Scientist: The target is a bacterial TIR domain-containing protein: MMCVGENNLKVFISHYQDDSDIAGQVQHFLKAYHVDAYLDVLDKTLTGDGEALTAHLKAEMNKCTDLLVVVSIGTYQSSWVPFEIGMAAHKDLPTVTYLAQNVRLPEYLDFWPRIRYLEQLRFYVEERRSHERKMKMANESRCYSGVFRMDSVPTTEDFYSDLKRRLIMGR

The starting minibinder is: MKTIREELREMIKANREFVSKQAKKLGLEDDPSVKEYLDLLDLIEENVDKLSEDEVDELAALLFDRIIFFGVMFMRAFEAREQ

This is the structural model for those sequences.
Amino acid sequence: MMCVGENNLKVFISHYQDDSDIAGQVQHFLKAYHVDAYLDVLDKTLTGDGEALTAHLKAEMNKCTDLLVVVSIGTYQSSWVPFEIGMAAHKDLPTVTYLAQNVRLPEYLDFWPRIRYLEQLRFYVEERRSHERKMKMANESRCYSGVFRMDSVPTTEDFYSDLKRRLIMGR
Amino acid sequence: MKTIREELREMIKANREFVSKQAKKLGLEDDPSVKEYLDLLDLIEENVDKLSEDEVDELAALLFDRIIFFGVMFMRAFEAREQ
């Protein structure tokens, strides 16, 4: 029920504490394109440690439609970043990475689209909105409920393929 | 400047504290995956000085991946409690 209305995207921005300036730039860019964004580190410093922080982060991620992970040399120092990746994967949230630094990371992170410049966030927003429209159209065409193949419904992997293609093409 | 081995030790310490704490909140202290992970952290910590730099990188990636798995597992447990 997260896909009601236009401009309904809300991005959970996961980052290591030392990457807060870059994460803020990503948030600012997304908000300029009318995409709401939750900035993870600020809340962690305000709520402190413990059970209340975990419940708060779970509640905030439940309000989000997407995960964006800021990746830097410091990412391995965070236990929360990989934990939040797992939380998002459980919910099948569309996930992208923003490469703040040219760092060596596990090759399995190549599964998700890699954004390298702030300007490329436009491609992310455009493809994500296109995916949402396709999802809405598939759901509204419920005349297919008896015989229509459900595997024709857009998937998160379809979004990843489309965005990766645009990131490579530069358009 | 920290060496790659010092960084791994710090990662281990942080991850031990993190996983133990989150598992306790959800009553998962005795979960086999949690116990296995904590045992793995102990084993790596005992042998850090014997690891090549490539082995340190590979283990750091494995430890990172295991926290991703816990994110999935603990989220499932949290949702089950809220139902």

All structures and binding effects discussed here come from computation, not from measurement.

Scientist: What happens with E7N in the binder's first helix and I68L in its third?

Colleague: Predicted affinity falls sharply, and no reliable complex emerges. In the starting design, binder Glu7 only grazes target Gln77, while Ile68 rests against the target's Pro82 and Ile85. Leucine is just as hydrophobic but branches differently, so it may fit that patch less well, though the two substitutions cannot be separated.

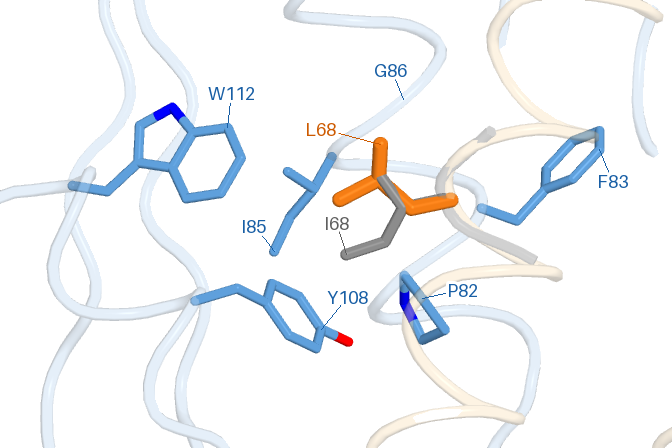
I68L beside target Pro82, Ile85 and Tyr108, with the old side chain gray, the new one orange and target residues blue. Dashes in these pictures mark polar contacts in a single prediction; the text goes by what most predictions agree on, which may be fewer bonds.

Scientist: And E10K/V72Y, in the same two helices?

Colleague: That variant is a poorer predicted binder. Lys10 leans on target Gln77, which Glu10 hardly reached, and Tyr72 extends valine's contact with target Gly86 to Ala89 and His90. Binder Glu7 also gains a hydrogen bond to Gln77. However, binder Asp65 loses its backbone hydrogen bond to target Tyr108, and binder Phe70 leaves target Phe83. The larger ring may shift the helix, costing more than it adds.

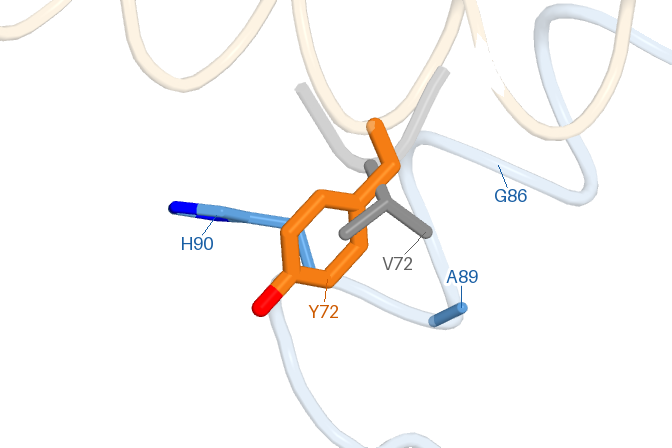
V72Y with target Gly86, Ala89 and His90.

Scientist: How does A60Y/F74A/M75I fare, all in the third helix?

Colleague: It underperforms in silico. Tyr60 packs against target Tyr76, which alanine only brushed, and binder Phe78 picks up target Thr54. Ala74 still touches target Phe83, but with far less side chain to bury. Ile75 keeps methionine's contacts with target Lys58, Met87 and His90 but misses Lys91. Thinner packing at these two positions could explain the decline.

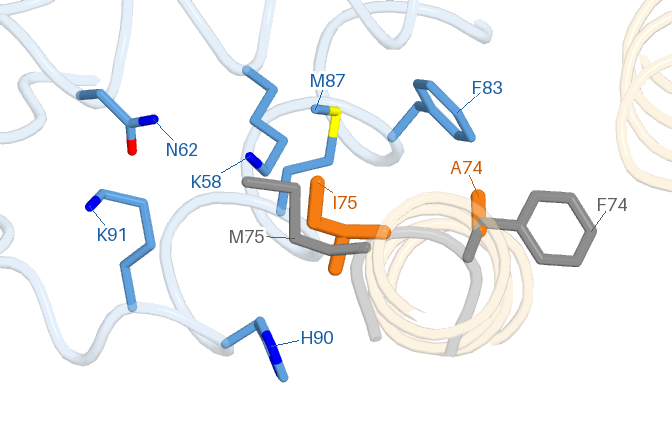
M75I and F74A near target Lys58, Phe83, Met87, His90 and Lys91.

Scientist: What about F18L/F64I/E79K?

Colleague: Predicted affinity decreases steeply, leaving no dependable binding pose. Binder Phe18, in the first helix, originally lies on target Ser79, Trp80 and Phe83. In the third helix, Phe64 spans target Thr75, Tyr76, Pro82 and Ile85, and Glu79 hydrogen-bonds to target His90. Isoleucine may be too small to cover Phe64's patch, and lysine cannot accept a hydrogen bond as glutamate does, but no single cause is established.

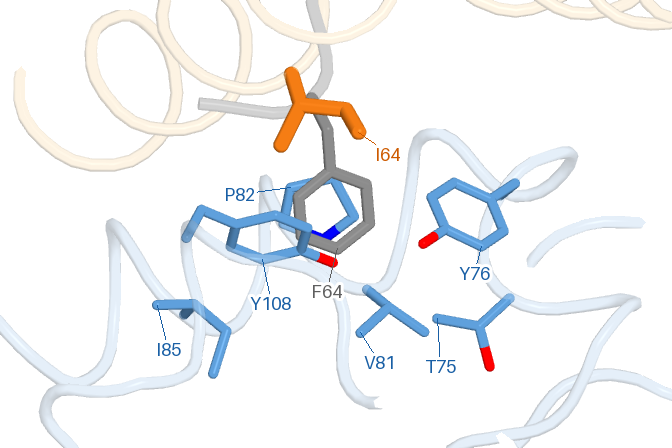
F64I among target Thr75, Tyr76, Pro82, Ile85 and Tyr108.

Scientist: Suppose the binder carries K21Q/Q22R/I68K.

Colleague: It is far inferior by the score. First-helix position 21 has no lasting target contact either way. Arg22 stays on target Trp80 but loses glutamine's hydrogen bond to Thr54. Lys68 touches target Ile85 and Tyr108 but gives up Pro82, and a charge is probably costly on this nonpolar patch. Binder Phe64 and Phe78 gain target Tyr108 and Glu51, respectively, while the Asp65 backbone bond and the Phe70 contact disappear.

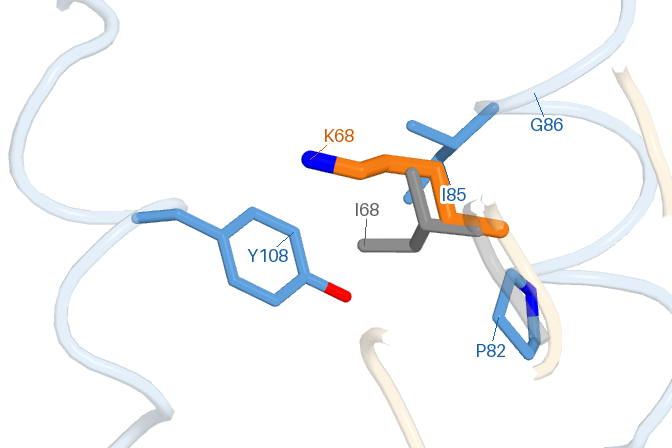
I68K next to target Pro82, Ile85 and Tyr108.

Scientist: What does F18K/L26Y do in the first helix?

Colleague: It makes a much poorer predicted binder, with no trustworthy placement on the target. Binder Leu26 had no persistent target contact, so suspicion falls more on Lys18. It brings a charge to where phenylalanine covered target Trp80 and Phe83, rings that likely prefer a nonpolar partner.

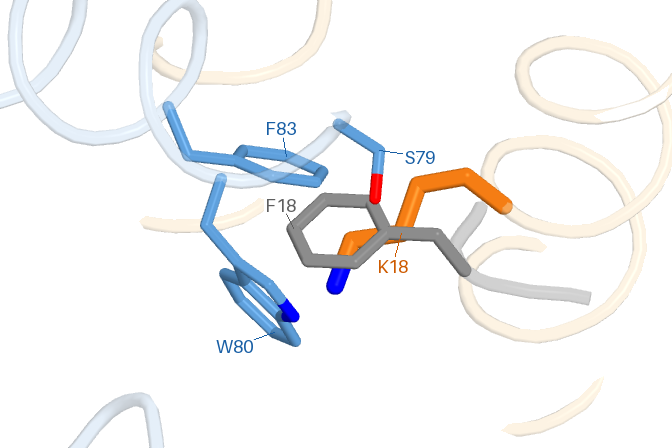
F18K facing target Ser79, Trp80 and Phe83.

Scientist: And K21E/I67Q/F70Y?

Colleague: Predicted affinity drops a long way, and the binding pose becomes uncertain. Binder Lys21 was not engaging the target, but third-helix Ile67 sat on target Pro82 and Phe83, with binder Phe70 also against Phe83. An amide and a hydroxyl there may be buried without hydrogen-bond partners to replace water.

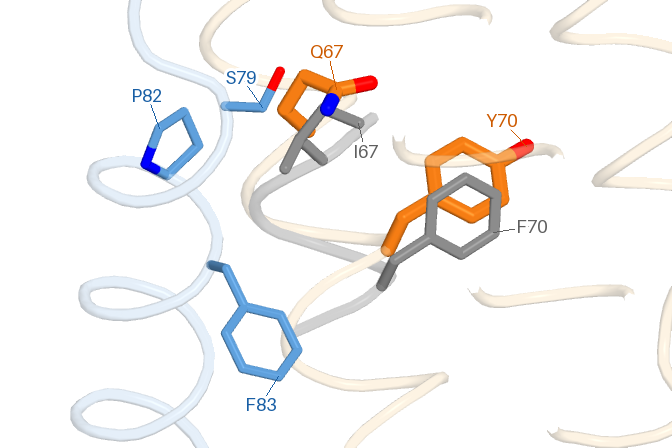
I67Q and F70Y by target Ser79, Pro82 and Phe83.

Scientist: How about F70L/M75Y?

Colleague: This variant underperforms badly in silico and yields no convincing complex. Leucine offers target Phe83 less surface than binder Phe70 did. A rigid tyrosine may also struggle where the flexible binder Met75 fitted among target Lys58, Met87, His90 and Lys91. Either could be responsible.

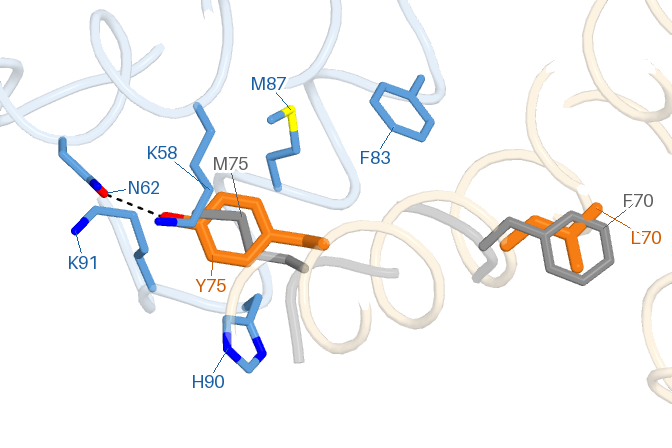
M75Y and F70L with target Lys58, Phe83, Met87, His90 and Lys91.

Scientist: What comes of A60Q/R81K, both in the third helix?

Colleague: Predicted affinity rises, making this the best design so far, and both substitutions carry forward. Gln60 lies against target Tyr76, which alanine scarcely reached, while binder position 81 makes no stable contact as arginine or lysine. The added packing is a plausible reason, though it is not isolated. Tyr60 also reached that ring, but came with other substitutions that may have masked any benefit.

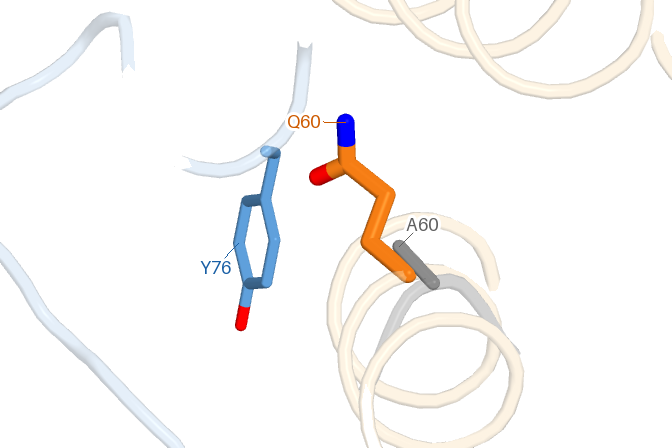
A60Q alongside target Tyr76.

Scientist: On that background, what does I67A/F74I/M75R do?

Colleague: Predicted affinity decreases greatly, and the binder has no well-defined pose. Binder Ile67 and Phe74 both pressed on target Phe83, with Ile67 also on Pro82, so smaller residues probably leave gaps. Arg75 adds a positive charge where methionine lay against target Lys58, Met87 and His90, and it may be repelled by the lysine.

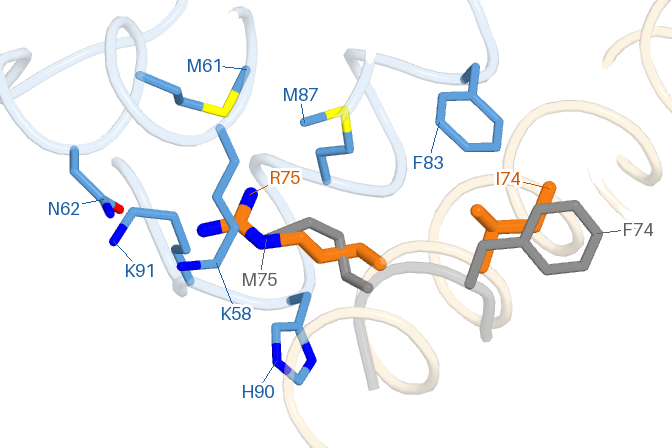
M75R and F74I, overlaid on the earlier design's pose, near target Lys58, Phe83, Met87 and His90.

Scientist: And M11Q/F18L/D65G?

Colleague: It is a better predicted binder and becomes the best design so far, with all three substitutions retained. In the first helix, Gln11 keeps methionine's contact with target Tyr76, and Leu18 still covers target Ser79, Trp80 and Phe83. Gly65 loses aspartate's packing on target Tyr108 but preserves the backbone hydrogen bond. Binder Asn15 loses its hydrogen bond to Ser79, and binder Lys25 leaves target Gly50, so the contacts do not explain the gain. Since leucine is tolerated here, F64I or E79K looks more responsible for the earlier F18L/F64I/E79K result.

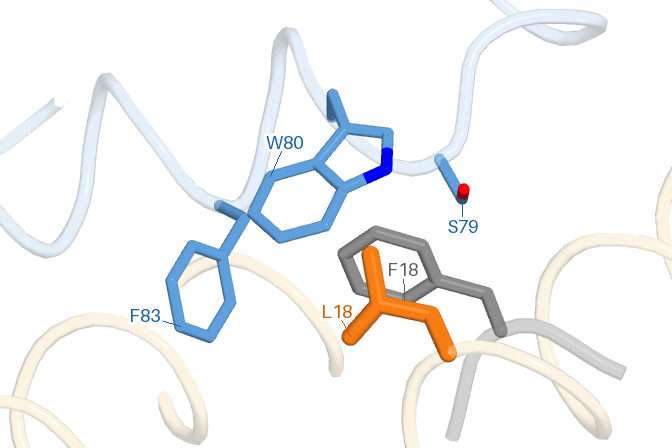
F18L against target Ser79, Trp80 and Phe83.

Scientist: What is the effect of E7S/N15H/G71Y?

Colleague: The variant is markedly inferior by the score, with no credible docked arrangement. In the best design so far, binder Glu7 makes a backbone hydrogen bond with target Gln77, and binder Asn15 just skims Ser79. Third-helix Gly71 sits lightly over target Phe83, Gly86 and Met87. Glycine may be what lets the helices approach closely, in which case a tyrosine would wedge them apart.

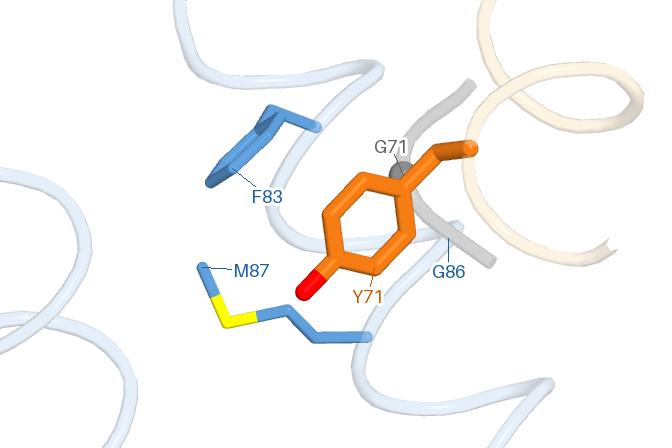
G71Y opposite target Phe83, Gly86 and Met87.

Scientist: What about D30E, in a binder loop, with A61D in the third helix?

Colleague: Predicted affinity is essentially unchanged, so neither is kept. Position 30 stays out of regular contact with the target. Asp61 retains alanine's packing on target Pro106 and its backbone bond to Tyr108, and adds a hydrogen bond to target Tyr76 and a salt bridge with Arg104. The cost of stripping water from the carboxylate may cancel those gains.

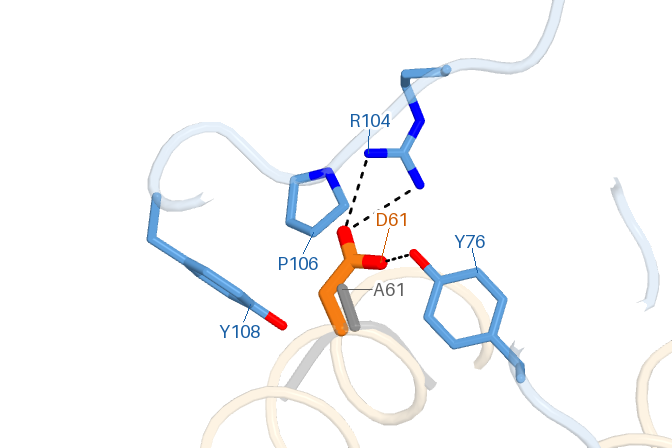
A61D with target Tyr76, Arg104, Pro106 and Tyr108.

Scientist: How does G71M/R76F turn out?

Colleague: Predicted affinity falls heavily, and the complex cannot be placed with confidence. Methionine, like tyrosine before it, adds bulk where binder Gly71 closely faces the target helix, again suggesting a lack of room. Phenylalanine also replaces binder Arg76, which lay against target His90, so the blame may be shared.

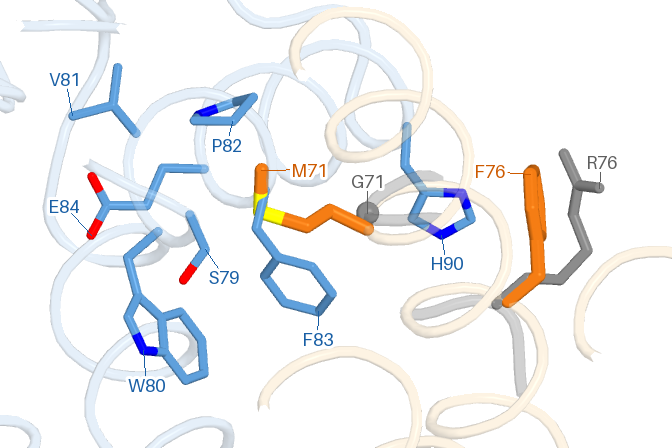
G71M and R76F, superimposed on the earlier design's pose, with target Trp80, Pro82, Phe83 and His90.

Scientist: And E7D/Q11R/R76Y?

Colleague: It underperforms by a wide margin in silico. Asp7 touches target Gln77 but lacks the backbone hydrogen bond seen with glutamate. Arg11 keeps glutamine's packing on target Tyr76, bonds to its backbone and reaches Gln77. The binder's own Tyr76 stays on target His90, as arginine did, and binder Asn15 regains its bond to Ser79. These contacts do not account for so large a decline.

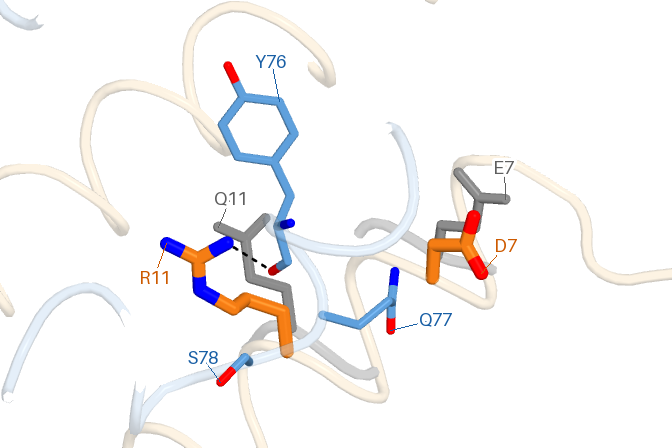
Q11R and E7D beside target Tyr76, Gln77 and Ser78.

Scientist: Which design comes out best overall?

Colleague: The one carrying M11Q/F18L/A60Q/D65G/R81K. It is a better predicted binder than the start, and its modelled interface is confident.

Its sequence is: MKTIREELREQIKANRELVSKQAKKLGLEDDPSVKEYLDLLDLIEENVDKLSEDEVDELQALLFGRIIFFGVMFMRAFEAKEQ

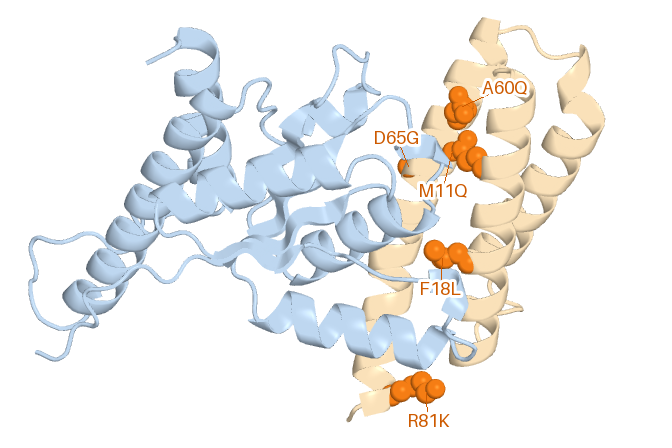
The whole final complex, with the target pale blue, the binder pale orange and side chains that differ from the start as orange spheres.

Scientist: So what does this target want from a binder?

Colleague: The predictions favor a close-fitting hydrophobic face over the target's Trp80, Pro82, Phe83, Ile85 and Met87. On the binder, that means a nonpolar residue such as leucine at 18, phenylalanines at 64 and 74, isoleucines at 67 and 68, and a flexible methionine at 75. Phe70 is worth retaining, as are Gly71 and a compact Val72 near target Gly86.

Around that core, they favor binder glutamines at 11 and 60 against target Tyr76, Gln22 bonded to target Thr54, and backbone hydrogen bonds from positions 61 and 65 to target Tyr108. Binder Glu7 meets target Gln77, Glu79 bonds to His90, and Phe78 and Glu82 engage Lys58 through packing and a salt bridge.

They argue against charged or polar groups in the core, bulk at 71 or 72, and smaller residues at 64, 67 or 74, although each inference rests on substitutions made in combination. Extra hydrogen bonds or salt bridges do not by themselves guarantee higher predicted affinity.